The target is a dienelactone hydrolase domain-containing protein from Agaricomycetes, possibly a single domain of it.

Target sequence: MRKNIKHTWSGYCFGAPFVMDLCAAGSVVAGALAHPAFIDESHFEKLEGPLLLSCPEDDFTFPHAARRRAEDIMVSRKCTYYFQVFSGVKHGFAVRGDPDIETERWAKEESARGIKEWFDRFTA

Starting minibinder: DEERDEAYYDLLRRLAAAADDPEELRRIAEEAAREFPRLSPGSSVRVTFLDDLVILTFPPDDIQFRVRYVDDN

Predicted starting complex, target first:
Amino acid sequence: MRKNIKHTWSGYCFGAPFVMDLCAAGSVVAGALAHPAFIDESHFEKLEGPLLLSCPEDDFTFPHAARRRAEDIMVSRKCTYYFQVFSGVKHGFAVRGDPDIETERWAKEESARGIKEWFDRFTA
Amino acid sequence: DEERDEAYYDLLRRLAAAADDPEELRRIAEEAAREFPRLSPGSSVRVTFLDDLVILTFPPDDIQFRVRYVDDN
């Protein structure tokens, strides 16, 4: 029986609500989002388990005010979270970041490294 | 487009149902890679398998899922 296989999910942009739903259901060991879209306060009200958010400073799909609300909710609910906010990059940075532009290369690489280490932390 | 959107969410629901079964996840992802171009010309899904990682990419490339499997042994 393979009941002990652990899995972690990260979702980029439109994949974010799916990952949040998996977290809320207790289906994953840890989740991560990058430049999320289509999420709202209710997703954070239902959040269970560890969540990393990897966000650009300027993101029309998850703007500054929404990031602030998400953090407030997670703090009040005492969630386990890690919130990365990268200055100088925008929506799509974790996938489409230009490796020839230092700020974009660094943010893209650091986002991927952070997600890997987050998942390593909860699957060790 | 409603048909494309429904197909996308159906794929996501099927992936979620198979999340603890890597072989079923692989089968669903491979089926989607064949079906998306037929259902919505110009759309695609790309599947990459790396060791303990499965990556599904949807155009635009901003939409990805990455699933990592860890044996509890």

Every structure and effect described here is a model's prediction, untested by experiment.

## Round 1: Leu12Tyr

Q: What does Leu12Tyr do in the binder's first helix?

A: It is predicted to be helpful. The starting design has no reliable modelled pose, but now Tyr12 rests against target Phe18 and hydrogen-bonds to target Asp21. An aromatic ring with a hydroxyl can plausibly serve both neighbours. This variant becomes the parent sequence, on which further substitutions are made.

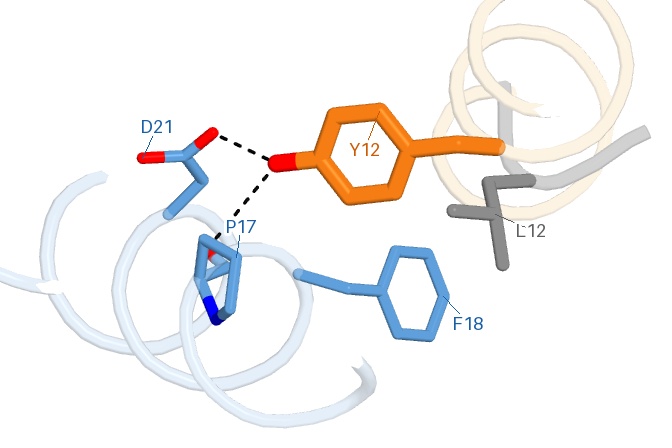
Leu12Tyr (old side chain gray, new orange) beside target Pro17, Phe18 and Asp21 (blue). The close-ups each come from a single predicted structure, whose polar contacts are dashed; a bond that most other predictions lack is treated as absent in the text.

## Round 2: Leu15Ile

Q: Can Leu15Ile work one helical turn along?

A: The variant is predicted to bind more weakly and is dropped. Binder Leu15 touches target Phe18, whereas isoleucine leaves the complex without a dependable pose. Both are hydrophobic, so shape may matter here.

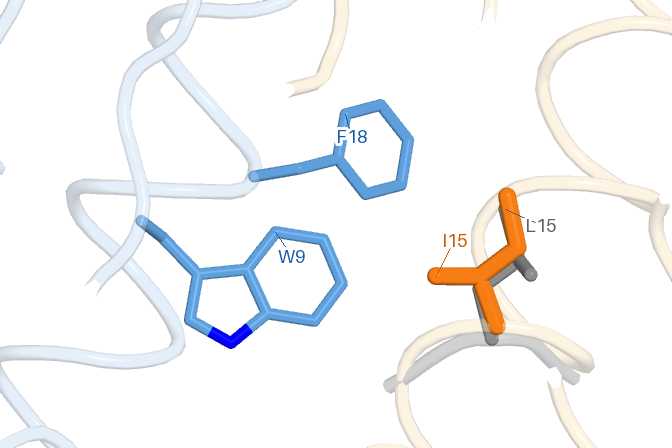
Leu15Ile with target Trp9 and Phe18.

## Round 3: Arg68Tyr and Asp72Gly

Q: What happens with Arg68Tyr and Asp72Gly together?

A: The pair is expected to reduce affinity and is discarded. In the binder's third strand, Arg68 makes a backbone hydrogen bond with target Thr8 and a salt bridge with target Asp120. Loop residue Asp72 meets target Asn4 and Lys6. The variant's pose is uncertain, and neither substitution can be singled out.

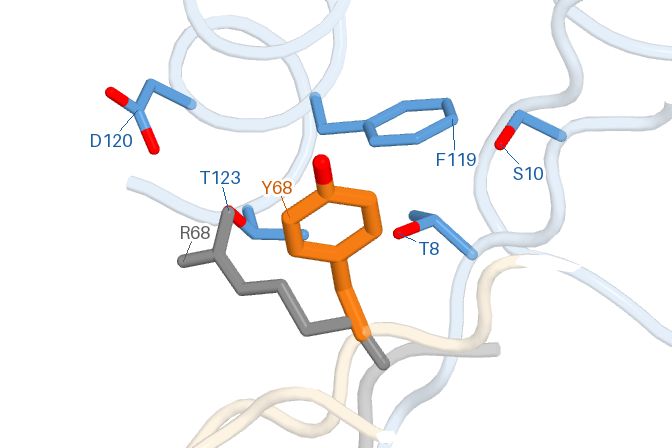
Arg68Tyr near target Thr8, Asp120 and Thr123.

## Round 4: Val67Ala

Q: How does Val67Ala fare in the third strand?

A: It is predicted to be harmful, so valine stays. Binder Val67 lies against target Trp9, and with alanine no clear pose emerges. This parent may depend on that hydrophobic contact.

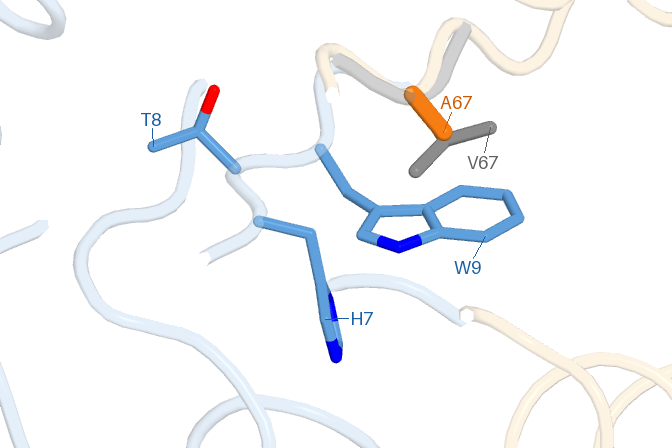
Val67Ala with target His7, Thr8 and Trp9.

## Round 5: Ile63Thr and Phe65Leu

Q: What comes of combining Ile63Thr and Phe65Leu?

A: The variant is predicted to bind far more tightly and becomes the parent. Binder loop residue 63 gives up target Cys13 but stays against Phe14, hydrogen-bonding to its backbone. In the strand, Leu65 keeps phenylalanine's contacts with target Gly15 and Phe18 and adds Trp9. Binder Ala19 also reaches target Leu22. The smaller side chains may fit more snugly, though their contributions cannot be separated.

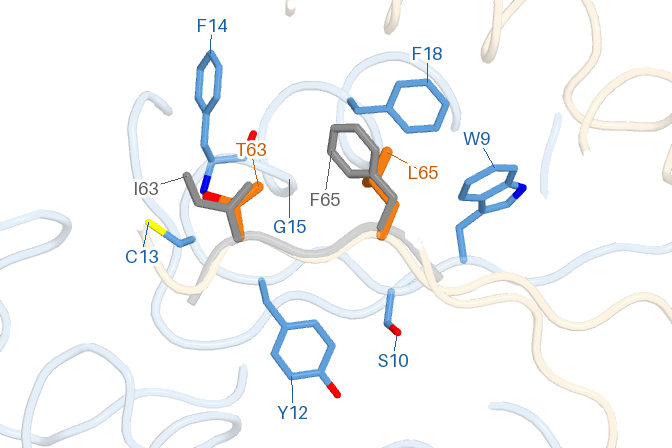
Ile63Thr and Phe65Leu among target Trp9, Phe14, Gly15 and Phe18.

## Round 6: Leu15His

Q: How does the first helix take Leu15His?

A: Predicted binding is much weaker, and leucine stays. Binder Leu15 sits against target Phe18, but histidine gives no trustworthy pose. Together with the isoleucine result, this suggests the site prefers both leucine's shape and its nonpolar character.

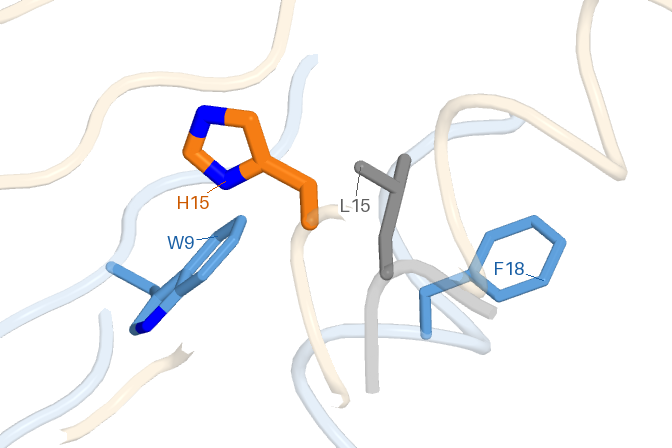
Leu15His beside target Trp9 and Phe18.

## Round 7: Leu65Val

Q: What does Leu65Val do?

A: It is predicted to be harmless, but is not adopted. The shorter valine loses target Gly15 yet still reaches Trp9 and Phe18, which may be enough. Binder Ala16 and Ala19 lose touch with target Phe18 and Leu22, respectively, at no evident cost.

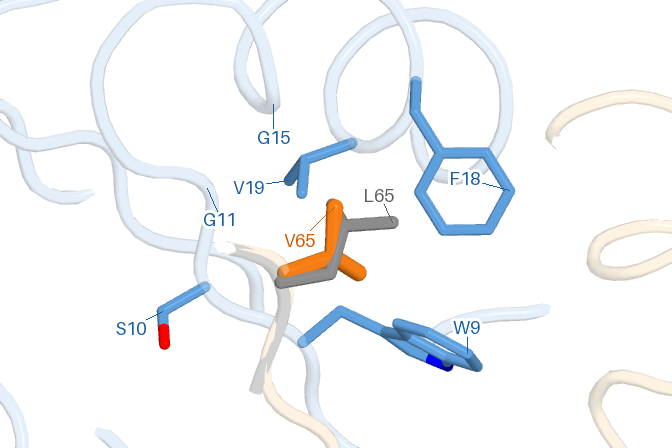
Leu65Val with target Trp9, Gly15 and Phe18.

## Round 8: Ala19Thr

Q: What about Ala19Thr, in the loop after the first helix?

A: Affinity is expected to fall, so alanine remains. Threonine keeps alanine's contacts with target Trp9 and Leu22 and adds His7. The contacts do not explain the decline, though a hydroxyl may be unwelcome in this nonpolar spot.

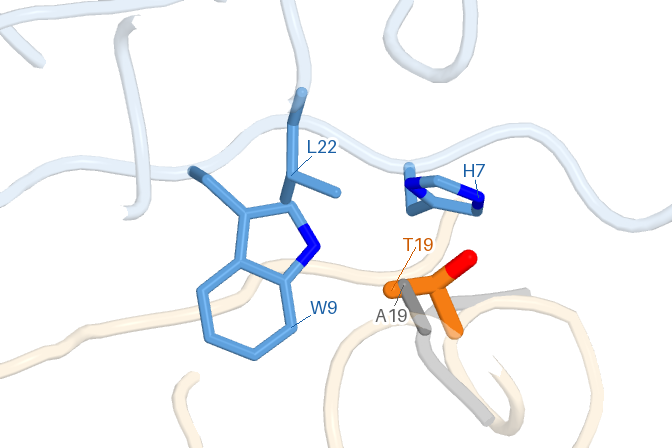
Ala19Thr near target His7, Trp9 and Leu22.

## Round 9: Val67Tyr

Q: What is the effect of Val67Tyr?

A: It is predicted to be very harmful and is rejected. Tyrosine still touches target Trp9, and hydrogen bonds appear elsewhere, but binder Ala19 loses target Trp9 and Leu22. The large ring may crowd that hydrophobic cluster.

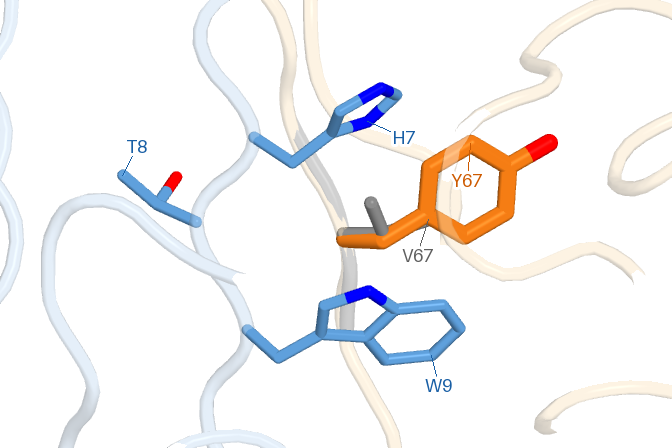
Val67Tyr beside target His7, Thr8 and Trp9.

## Round 10: Gln64Val

Q: How does Gln64Val affect the third strand?

A: It is expected to enhance affinity and is carried forward. Valine keeps glutamine's backbone hydrogen bond and packing with target Tyr12, while losing target Val95. Binder Asp20 gains a hydrogen bond to target His7, and binder Ala19 leaves target Trp9. Valine's preference for strands may steady the backbone pairing.

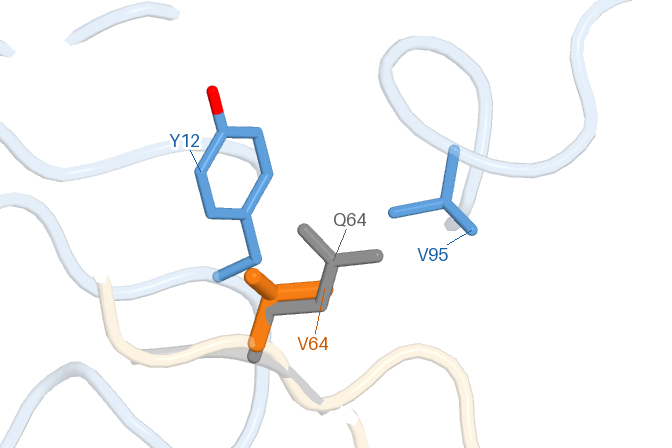
Gln64Val with target Tyr12 and Val95.

## Round 11: Arg66Leu

Q: Does Arg66Leu make a difference?

A: Predicted affinity is about the same, and the parent stands. Either binder residue makes a backbone hydrogen bond with target Ser10, an interaction that needs no particular side chain.

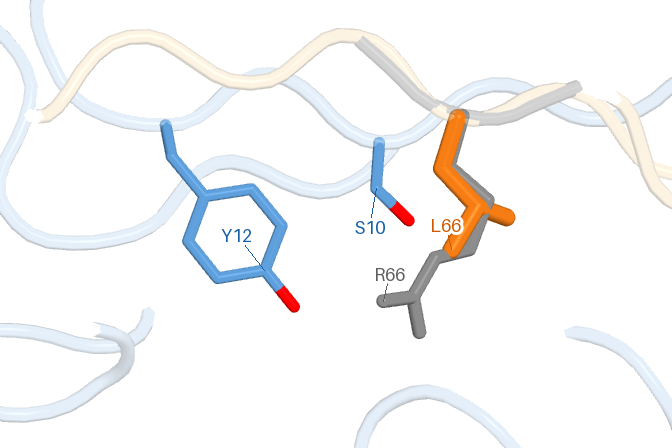
Arg66Leu near target Ser10 and Tyr12.

## Round 12: Leu25Met

Q: What does Leu25Met do in the second helix?

A: The swap is predicted to be harmless, and leucine is retained. Both side chains lie against target Trp9, suggesting that either similarly sized hydrophobic residue will serve.

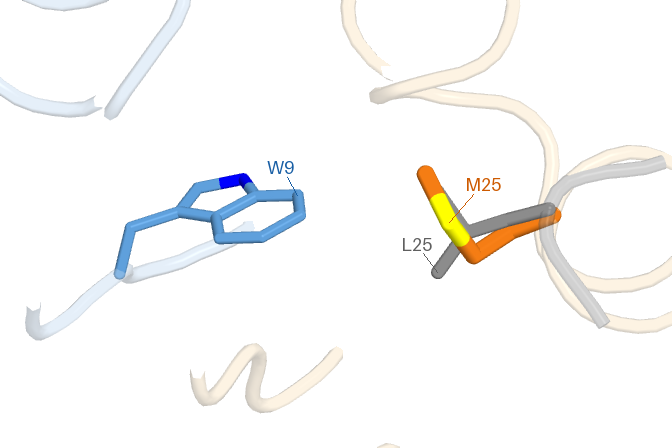
Leu25Met beside target Trp9.

## Round 13: Arg68Ser

Q: How does Arg68Ser compare with the parent?

A: No real change in affinity is expected, and arginine stays. In this parent, binder Arg68 contributes only its backbone hydrogen bond with target Thr8, which serine preserves.

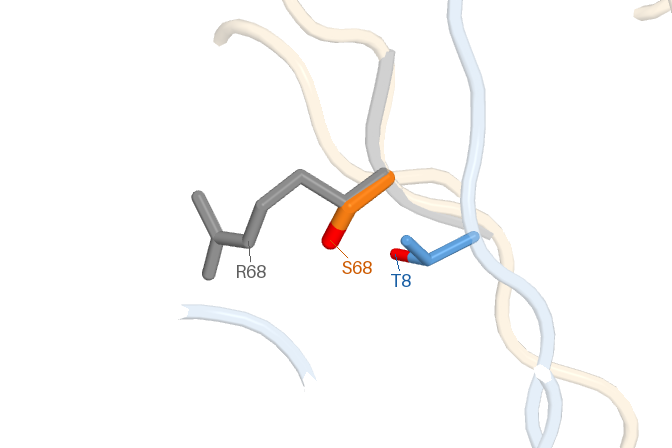
Arg68Ser with target Thr8.

## Round 14: Tyr12Arg

Q: What follows from Tyr12Arg in the binder?

A: The variant is predicted to bind more weakly and is set aside. By now, binder Tyr12 hydrogen-bonds to the backbone of target Phe14 and rests on Phe18. Arginine keeps only the Phe18 contact. Binder Tyr8 picks up a bond to that backbone, but binder Ala19 loses target Leu22. A rigid ring probably fits better than a flexible, charged chain.

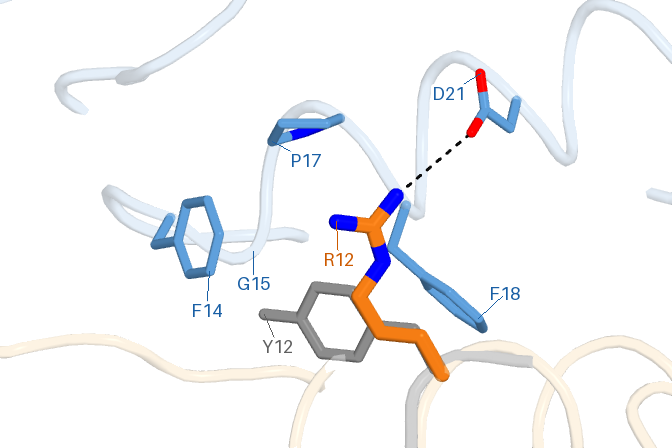
Tyr12Arg near target Phe14, Phe18 and Asp21.

## Round 15: Asp5Met and Asp20Gly

Q: What do Asp5Met and Asp20Gly do together?

A: They are predicted to be helpful, and both join the parent. In the first helix, Asp5 only grazes target Phe14, while nonpolar Met5 nestles against Phe14 and Phe38. Loop residue 20 trades a hydrogen bond to target His7 for a backbone one with Ile5, perhaps aided by glycine's flexibility. Binder Ala19 regains target Trp9, though Thr63 loses its hydrogen bond. Either substitution could drive the gain.

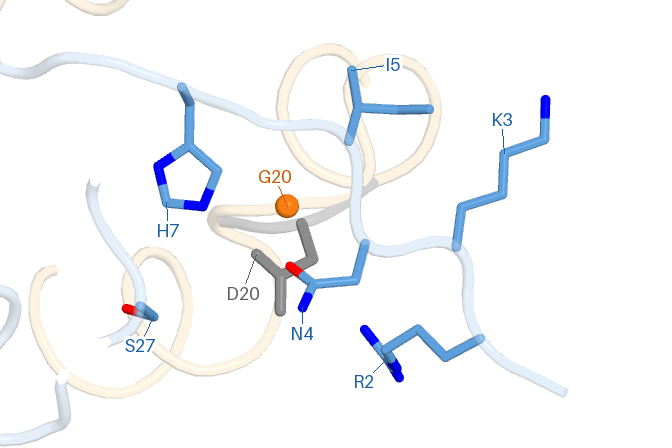
Asp20Gly with target Lys3, Ile5 and His7.

## Round 16: Val67Ala and Asp71Ile

Q: What if Val67Ala comes with Asp71Ile?

A: The combination is predicted to be harmless but is not kept. Binder Ala67 still touches target Trp9. Loop residue 71, previously without a lasting contact, reaches target Ile5, while binder Gly20 loses its bond there. Isoleucine may compensate for the smaller alanine, or this parent may tolerate alanine better than that of round 4.

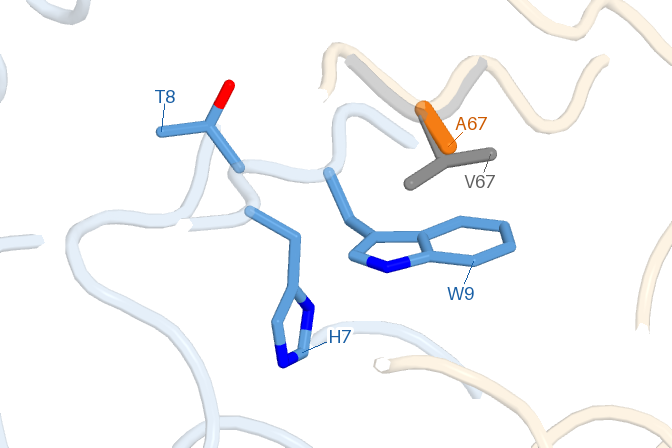
Val67Ala near target His7, Thr8 and Trp9.

## Round 17: Ala18Leu and Asp62Ala

Q: How do Ala18Leu and Asp62Ala fare?

A: They are expected to reduce affinity sharply and are discarded. Ala18, in the first helix, has no persistent target contact. Loop residue Asp62 touches target Cys13 and forms a salt bridge with target Arg96. The variant cannot be placed reliably. Losing the charge pair is a plausible cause, but leucine's bulk could also be responsible.

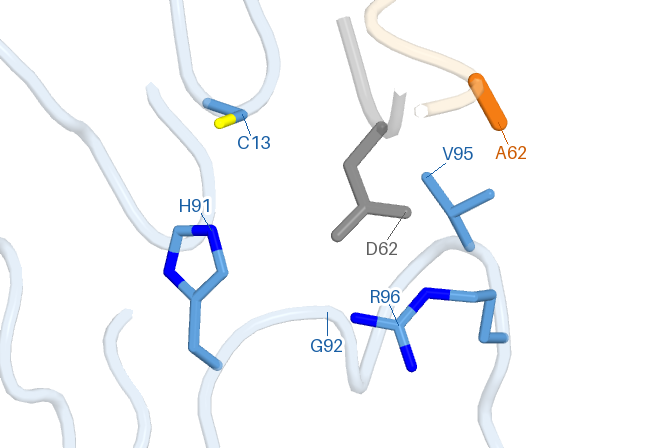
Asp62Ala, laid onto the parent's pose, with target Cys13, Val95 and Arg96.

## Round 18: Asp21Pro and Leu65Ile

Q: What results from binder substitutions Asp21Pro and Leu65Ile?

A: Binding is predicted to be far weaker, so the parent stands. Loop residue 21 leaves target Lys3 and only brushes Ile5. Residue 65 trades target Gly15 for Trp9 and keeps Phe18. Binder Ala19 loses target Trp9 and Leu22, and Gly20 loses its backbone bond. Since valine is tolerated at 65, proline distorting the loop is a reasonable suspicion, but an unproven one.

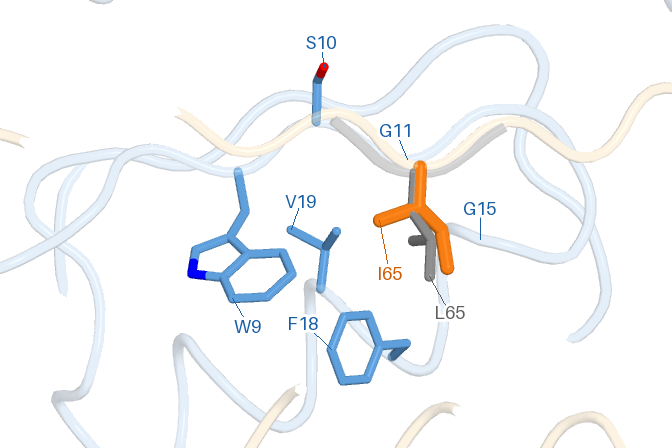
Leu65Ile among target Trp9, Gly15 and Phe18.

## What the target wants

The best design is the round 15 parent, carrying Asp5Met, Leu12Tyr, Asp20Gly, Ile63Thr, Gln64Val and Phe65Leu. It has a confidently modelled interface and is predicted to bind far more tightly than the start.

Final sequence: DEERMEAYYDLYRRLAAAAGDPEELRRIAEEAAREFPRLSPGSSVRVTFLDDLVILTFPPDDTVLRVRYVDDN

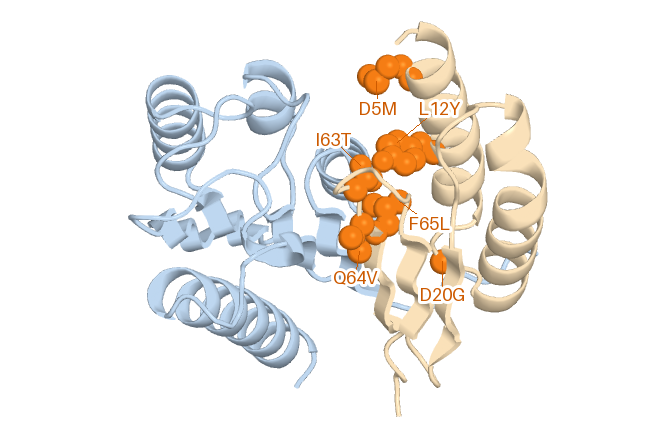
The final complex, with the target pale blue, the binder pale orange and side chains that differ from the start as orange spheres.

The predictions favor a binder strand that pairs with the target's backbone, with binder positions 64, 66, 68 and 70 bonding to target Tyr12, Ser10, Thr8 and Lys6. Valine suits 64, while 66 and 68 each tolerate a very different side chain.

They also favor nonpolar cover for the target's exposed aromatics. Binder Met5, Tyr8, Tyr9 and Thr63 surround target Phe14. Binder Tyr12, Leu15 and Leu65 meet target Phe18, with the tyrosine also bonding to the target's backbone. Binder Ala19, Leu25 and Val67 cover target Trp9. Fit appears to matter more than bulk: leucine at 15, alanine at 19, leucine or valine at 65, and valine at 67.

At the edges, the predictions support keeping binder Gly20 and Asp21 in their loop and Asp62 opposite target Arg96, although these are only tested in paired substitutions. They argue against arginine at binder position 12, isoleucine or histidine at 15, threonine at 19 and tyrosine at 67.